# Mutating a nanobody against the pleckstrin-2 PH domain

The target is the PH domain of human pleckstrin-2.

Target sequence: TVVKQGYLAKQGHKRKNWKVRRFVLRKDPAFLHYYDPSKEENRPVGGFSLRGSLVSALEDNGVPTGVKGNVQGNLFKVITKDDTHYYIQASSKAERAEWIEAIKKLT

Starting nanobody, numbered sequentially along the chain: EVQLVESGGGLVQPGRSLTLSCAASGFTEPIYLAGWYRQAPGKQRELVAAILGVIPYYADSVKGRFTISRDNAKNSIYLQMNSLRPEDTALYYCAAAERSDPTLWYWGQGTQVTVSS

In silico complex, binder last:
Amino acid sequence: TVVKQGYLAKQGHKRKNWKVRRFVLRKDPAFLHYYDPSKEENRPVGGFSLRGSLVSALEDNGVPTGVKGNVQGNLFKVITKDDTHYYIQASSKAERAEWIEAIKKLT
Amino acid sequence: EVQLVESGGGLVQPGRSLTLSCAASGFTEPIYLAGWYRQAPGKQRELVAAILGVIPYYADSVKGRFTISRDNAKNSIYLQMNSLRPEDTALYYCAAAERSDPTLWYWGQGTQVTVSS
Repeated sequence: TVVKQGYLAKQGHKRKNWKVRRFVLRKDPAFLHYYDPSKEENRPVGGFSLRGSLVSALEDNGVPTGVKGNVQGNLFKVITKDDTHYYIQASSKAERAEWIEAIKKLT
Repeated sequence: EVQLVESGGGLVQPGRSLTLSCAASGFTEPIYLAGWYRQAPGKQRELVAAILGVIPYYADSVKGRFTISRDNAKNSIYLQMNSLRPEDTALYYCAAAERSDPTLWYWGQGTQVTVSS
């Protein structure tokens, strides 16, 4: 069941480049899937379980270790149960808060 | 009632520059995601550049050569294309999405860019 969707930018794990993805938050089970914005939505590019995960806003007064590239704020991270770190930028602080709240309700 | 109107395309020589413009009208809320896509004959449409809020993102093939920008007062989106190459030849589309339905995209008619000697 889809709870929320929208466009966010995600940092790639290998090249540490930022890419715009359509994110889809699902419940039962709690998952985040992300899709290529230029393609039909039947095949996600990737996804991860939110069970046992942690989500937090990252503030501008210190760019965290592990974040590279041109970061303009509105940054949050999700740490999965298996300790994978996902760094994500929203279009605004308000949108970041909405995503964090929605994810926390499922964790 | 939503309209996106592109302009600025044309025929240019390799190494030259062009600026594409996209005039947006009819939106009832601020543009959430805006961008430029291109499609060459026989190829799939690909993202060239996008702006999410105020943050720009670029395809690897154009990074360092193209700059996307936005003028909220004029409700316009721009693509500055420098150091043009023949492989940049394509029909360039302006596209935008509102926050209320991120699966609903609005597209312009496209403006042709041809890079040839």

All structures here are computed rather than measured, as is every verdict on whether a mutation strengthens, weakens or preserves binding.

## L52Y and R99G

What happens with tyrosine at position 52 in the nanobody's CDR2 loop and glycine at 99 in CDR3?

Result: Predicted affinity decreases sharply. The original L52 rests against target Y7, L8 and S91, while R99 forms salt bridges with E95 and E98 on a target helix. The candidate cannot be placed reliably on the target, and the two effects cannot be separated.

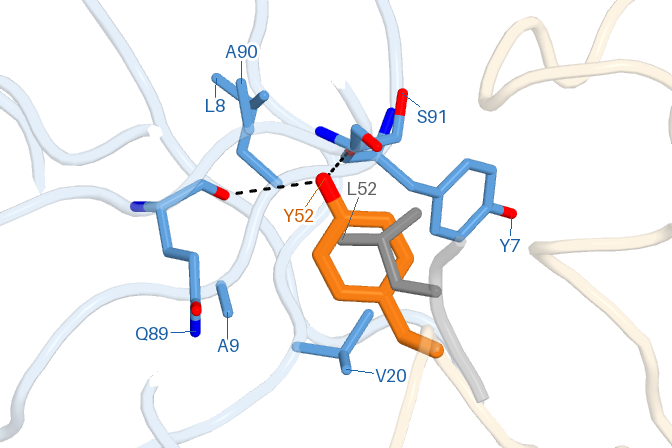
L52Y near target Y7, L8 and S91, with the old side chain gray, the new one orange and target residues blue. Each close-up shows one of several predicted models, with close polar atoms joined by dashes; a bond that most other predictions lack is treated as absent in the text.

## L52W and T103Y

How does tryptophan at 52 fare alongside tyrosine at CDR3 position 103?

Result: The pair is predicted to weaken binding greatly. T103 only grazes target Q5, whereas L52 is closely surrounded. Crowding by the large tryptophan ring is plausible, though there is no dependable model of the complex to confirm it.

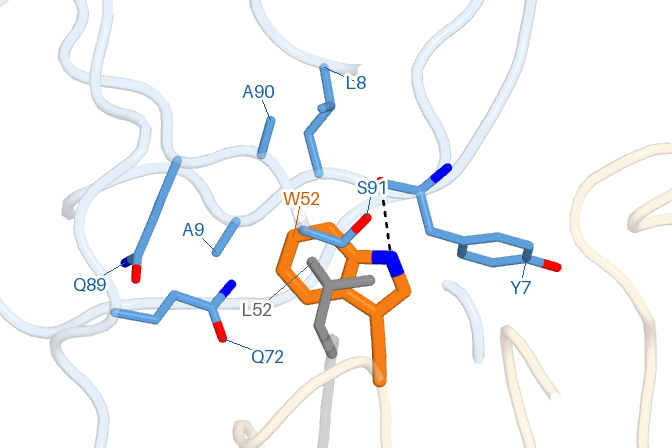
L52W beside target Y7, L8, Q72 and S91.

## L52Y and R99V

What if tyrosine at 52 is paired with valine at 99?

Result: Again, predicted affinity falls steeply. No binding arrangement emerges with confidence. Valine, like glycine, lacks the charge to pair with the target's glutamates, but the tyrosine could also be responsible.

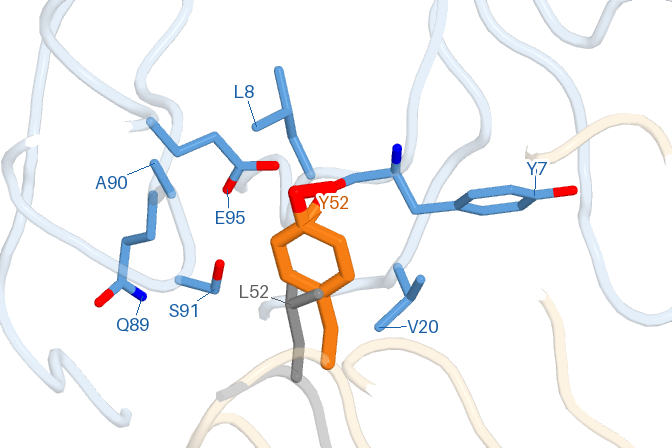
L52Y with target Y7, L8, S91 and E95.

## L52I

Does it matter if L52 alone becomes its isomer, isoleucine?

Result: Binding is predicted to be far weaker. Leucine's contacts with target Y7, L8 and S91 give way to an uncertain placement. Isoleucine is just as large and similarly hydrophobic but branches nearer the backbone, which suggests that this site is sensitive to shape.

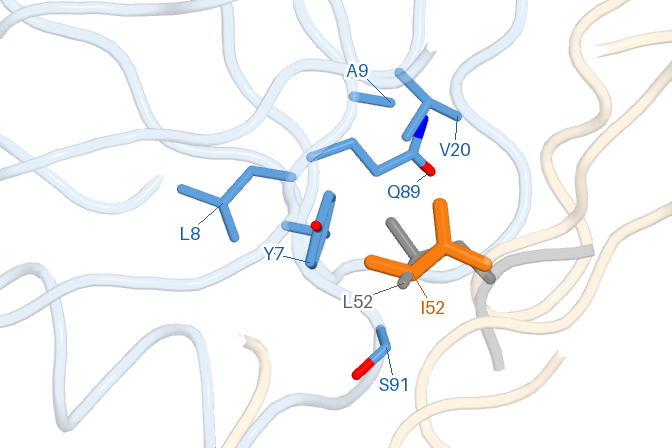
L52I among target Y7, L8, A9 and S91.

## Y57D

What does replacing CDR2's Y57 with aspartate do?

Result: Predicted affinity increases, and this candidate replaces the start as the best design so far. Tyrosine lies against target A9, W18 and V20 and hydrogen-bonds to Q89. Aspartate instead sits against K19 and V20 on a target strand, forming a salt bridge with the lysine and a hydrogen bond to the valine's backbone.

A short, negative side chain seems well suited to these partners. Nearby, binder L52, V54 and I55 gain contacts with target V20, Q72 and A9, respectively.

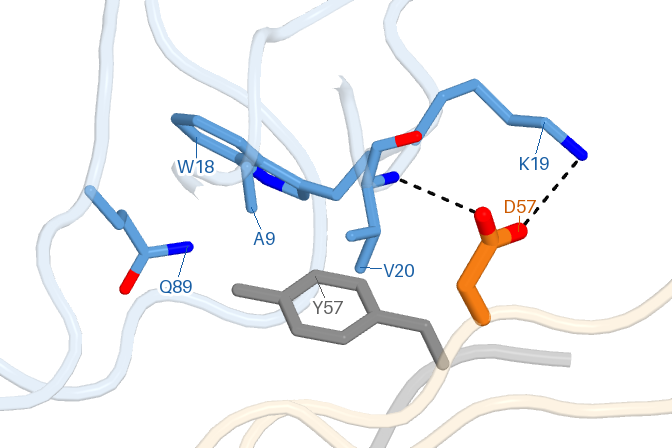
Y57D with target W18, K19, V20 and Q89.

## W105Y

With D57 carried forward, what comes of changing W105 in CDR3 to tyrosine?

Result: Predicted affinity is essentially unchanged, so W105 stays. Tryptophan touches and hydrogen-bonds to target Y7, while tyrosine lies against the target loop at P37 and S38. Binder L33 and W107 also reach that loop, and A97 meets target Y7, so gains may offset losses.

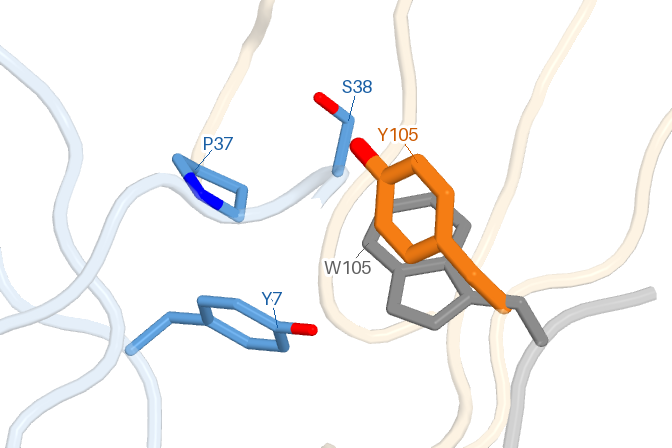
W105Y near target Y7, P37 and S38.

## R99H

How does histidine compare with arginine at binder position 99?

Result: The mutation is predicted to weaken binding and is dropped. Arginine bridges to target E95 and E98, despite the positive K4 nearby. Histidine, shorter and mostly uncharged, only brushes E95. Having no salt bridge to this helix probably explains the decline.

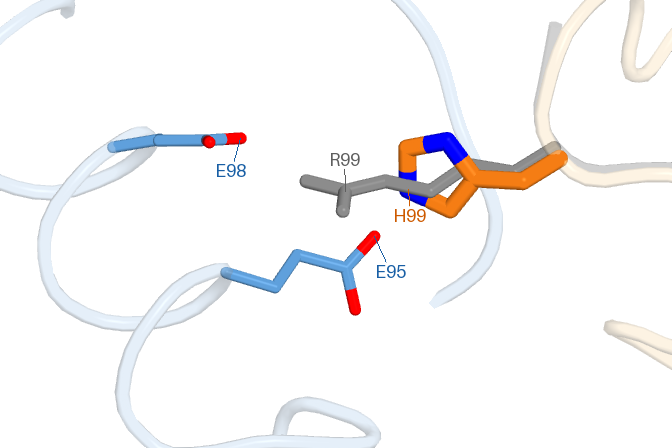
R99H facing target E95 and E98.

## V54T and E98I

What follows from V54T in CDR2 together with E98I in the binder's CDR3?

Result: The pair is predicted to strengthen binding, and both mutations join the best design so far. V54 leans on target Q72, and the similarly sized threonine brings a hydroxyl and makes a hydrogen bond there. Binder position 98 has no consistent target contact before or after. The new bond is a tempting explanation, but neither mutation is tested alone.

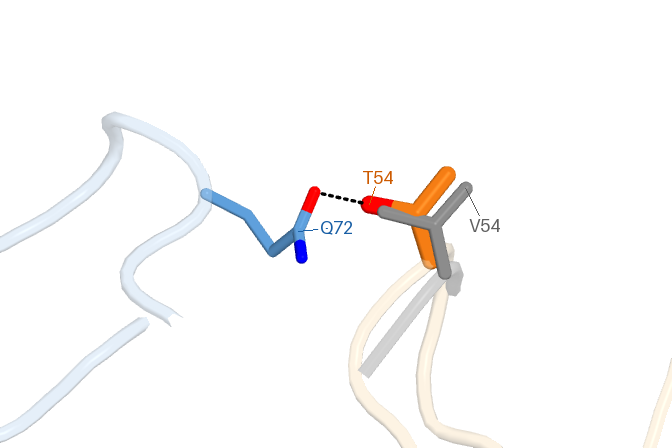
V54T next to target Q72.

## L52R and T103A

How does the updated design respond to arginine at 52 and alanine at 103?

Result: Predicted affinity drops heavily, and neither mutation is kept. Beforehand, L52 contacts target Y7, L8, V20 and S91, and T103 touches target R22. Afterward, the binding geometry is uncertain. A long, charged side chain probably fits poorly in leucine's largely nonpolar surroundings.

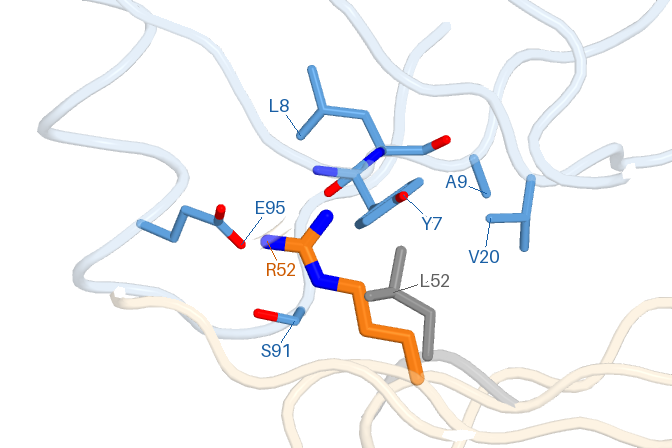
L52R, overlaid on the earlier design's pose, with target Y7, L8, V20 and S91.

## Y32P and L33I

What is the effect of changing two CDR1 neighbors to proline and isoleucine?

Result: Predicted affinity decreases, so Y32 and L33 remain. Y32 rests on target G6, Y7 and E95, hydrogen-bonding to E95 and the Y7 backbone. Proline has neither an aromatic ring nor a hydroxyl and merely skims target S91. I33 keeps leucine's contact with target Y7 but loses V20.

Binder P102 also loses its backbone hydrogen bond to target Y7. New contacts elsewhere, with target A9, W18 and S38, apparently do not compensate.

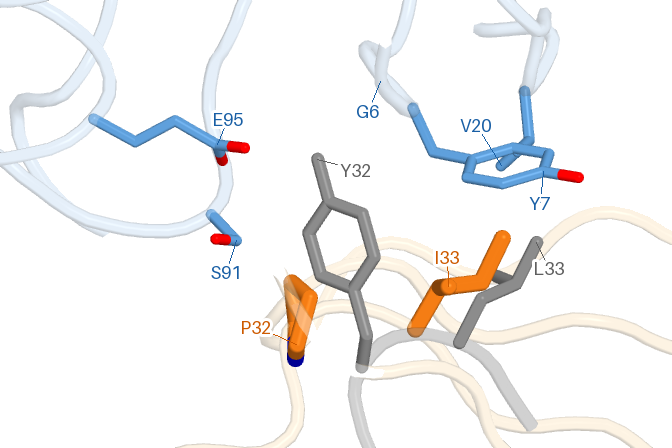
Y32P and L33I with target Y7, V20, S91 and E95.

## A97V, R99K and W105F

What do three conservative CDR3 mutations do together?

Result: Predicted affinity increases, and all three enter the best design so far. V97, like alanine, makes only glancing contact with target Y7. K99 keeps the salt bridge to target E98 and gives up the one to E95, but no longer sits near the like charge of K4. F105 trades tryptophan's interactions with target Y7 for contact with P37. These contacts alone do not explain the gain.

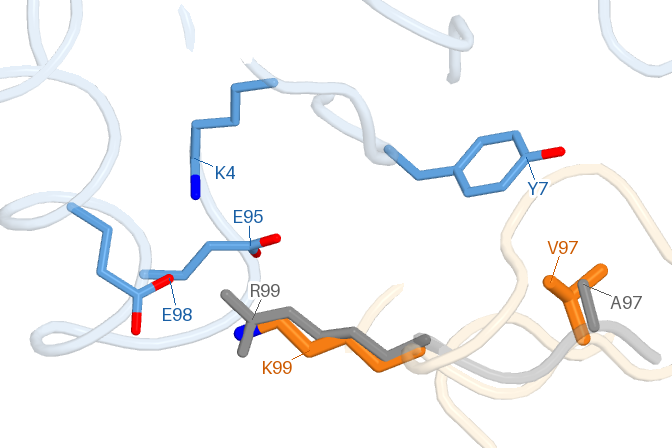
R99K and A97V with target K4, Y7, E95 and E98.

## L52R

What does arginine at 52 do as the only change?

Result: It is predicted to weaken binding severely, so L52 stays. Leucine nestles against target Y7, L8 and S91, while the arginine candidate has no trustworthy placement. This mutation is enough by itself to cause a large predicted loss, consistent with a site that prefers leucine's shape and nonpolar character.

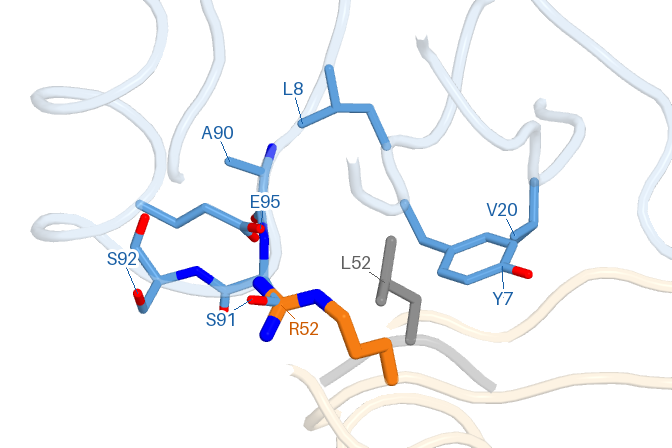
L52R, superimposed on the earlier design's pose, near target Y7, L8 and S91.

## I55Q, D57Y and V97Y

What if glutamine takes position 55, tyrosine returns at 57 and another tyrosine occupies 97?

Result: Predicted affinity decreases greatly, and the candidate is set aside. I55 touches target A9, Q72 and Q89, whereas glutamine engages only Q72, hydrogen-bonding to its backbone. Y57 recovers its earlier contacts at the cost of aspartate's bonds to target K19 and V20.

Y97 settles against target Y7, while binder Y32 leaves G6 and Y7 for S91. Any of these shifts could contribute.

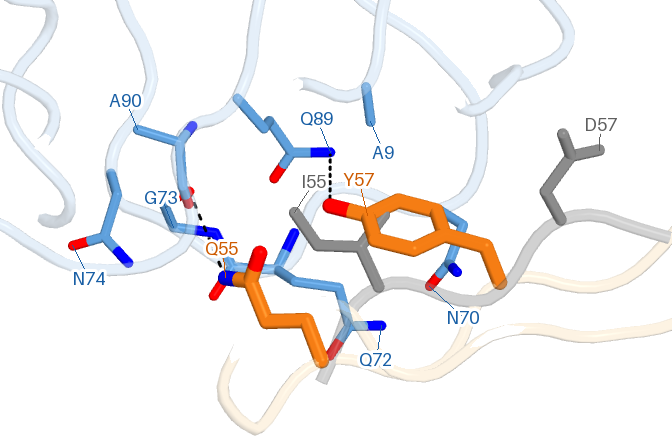
D57Y and I55Q with target A9, Q72 and Q89.

## P56Y, D57Y and V97I

How do adjacent tyrosines at 56 and 57 perform with isoleucine at 97?

Result: Much weaker binding is predicted, and none is retained. Where P56 grazes target W18, Y56 uses its backbone to hydrogen-bond to target Q72. I97 meets target Y7 more fully than valine does. Y57 still touches target K19 and V20 but lacks the salt bridge and backbone hydrogen bond, a likely part of the loss.

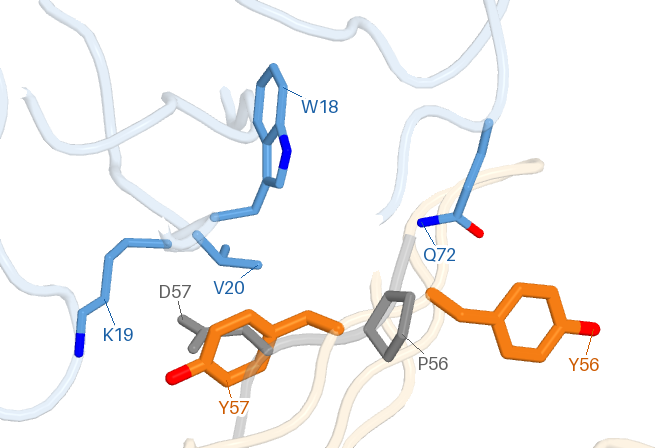
D57Y and P56Y beside target W18, K19, V20 and Q72.

## Y32F, I55V and D57S

What happens when binder positions 32, 55 and 57 each get a slightly smaller side chain?

Result: Predicted affinity falls far below that of the best design so far. F32 still touches target Y7 and E95 but, without a hydroxyl, loses the hydrogen bonds to them. V55 keeps isoleucine's partners. S57 hydrogen-bonds to the target backbone at W18 and V20 but cannot form a salt bridge, although binder D60 now pairs with target K19. The lost polar interactions are plausible causes, but they are not tested separately.

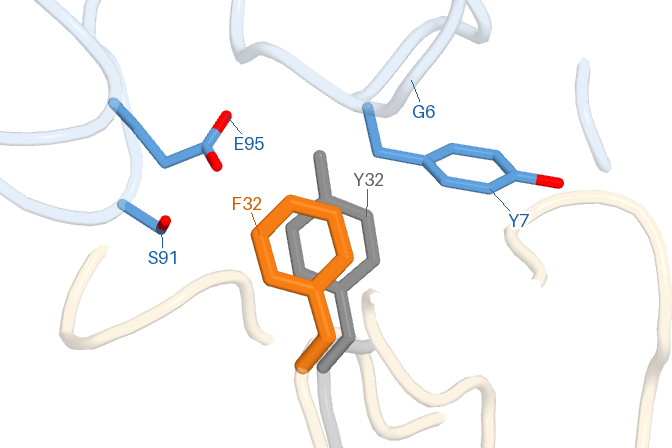
Y32F among target G6, Y7, S91 and E95.

## I55L and Y58D

How does CDR2 respond to leucine at 55 and aspartate at 58?

Result: The pair is predicted to weaken binding and is not adopted. L55 keeps target A9 and Q72 but exchanges Q89 for N70. The D58 backbone hydrogen-bonds to target K19, which tyrosine hardly reaches. Farther away, binder P102 loses its hold on target Y7 and L33 loses V20, which may outweigh the new contacts.

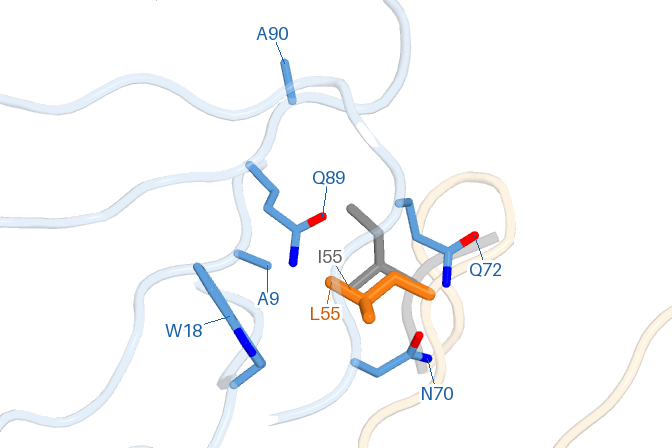
I55L with target A9, N70, Q72 and Q89.

## K99R

What changes if binder position 99 returns to arginine?

Result: Predicted affinity holds about steady, and K99 stays. Arginine keeps the salt bridge to target E98 and regains E95, but again approaches the positive K4, so attraction and repulsion may cancel. This suggests that the gain from A97V, R99K and W105F owes more to one or both of the other mutations than to lysine.

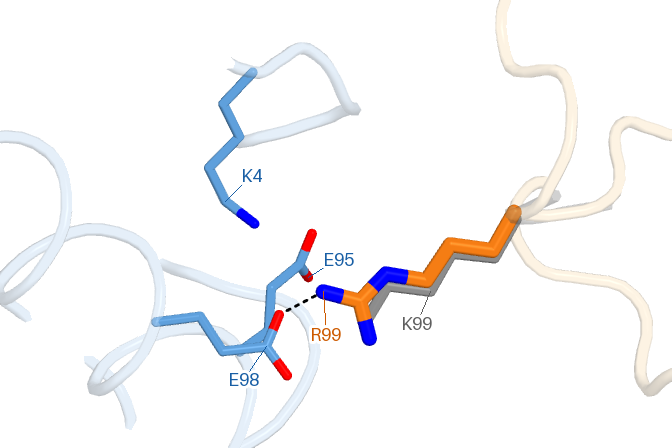
K99R with target K4, E95 and E98.

## What this target wants from a binder

The best design overall carries V54T, Y57D, A97V, E98I, R99K and W105F. Its interface is modelled with confidence, and its predicted affinity is far above that of the start.

Its sequence: EVQLVESGGGLVQPGRSLTLSCAASGFTEPIYLAGWYRQAPGKQRELVAAILGTIPDYADSVKGRFTISRDNAKNSIYLQMNSLRPEDTALYYCAAVIKSDPTLFYWGQGTQVTVSS

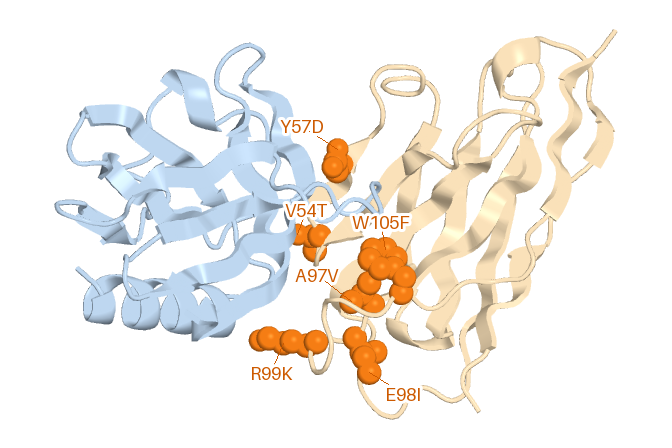
The whole complex, with the target pale blue, the binder pale orange and side chains that differ from the start as orange spheres.

The predictions favor a close fit around target Y7. Binder position 52 calls for leucine: isoleucine and arginine each fare much worse alone, as do tyrosine and tryptophan in combinations. Tyrosine appears preferable at 32, where it supplies both a ring and hydrogen bonds, although it is only changed alongside other residues. Binder L33 and P102 complete this patch.

Around that patch, the predictions favor complementary charges. Aspartate at 57 pairs with target K19 and bonds to the V20 backbone, while either lysine or arginine at 99 reaches the acidic helix. In the best design, framework residues R45 and D60 add salt bridges to target E40 and R15, respectively.

With less certainty, the favored combinations have threonine at 54 near target Q72, isoleucine at 55 against A9, Q72 and Q89, and a compact valine at 97. Position 105 accommodates tryptophan, tyrosine or phenylalanine.

To preserve predicted affinity, avoid reshaping L52, removing the charge at 57 or 99, or giving up the hydrogen bonds that Y32 and P102 make to target Y7.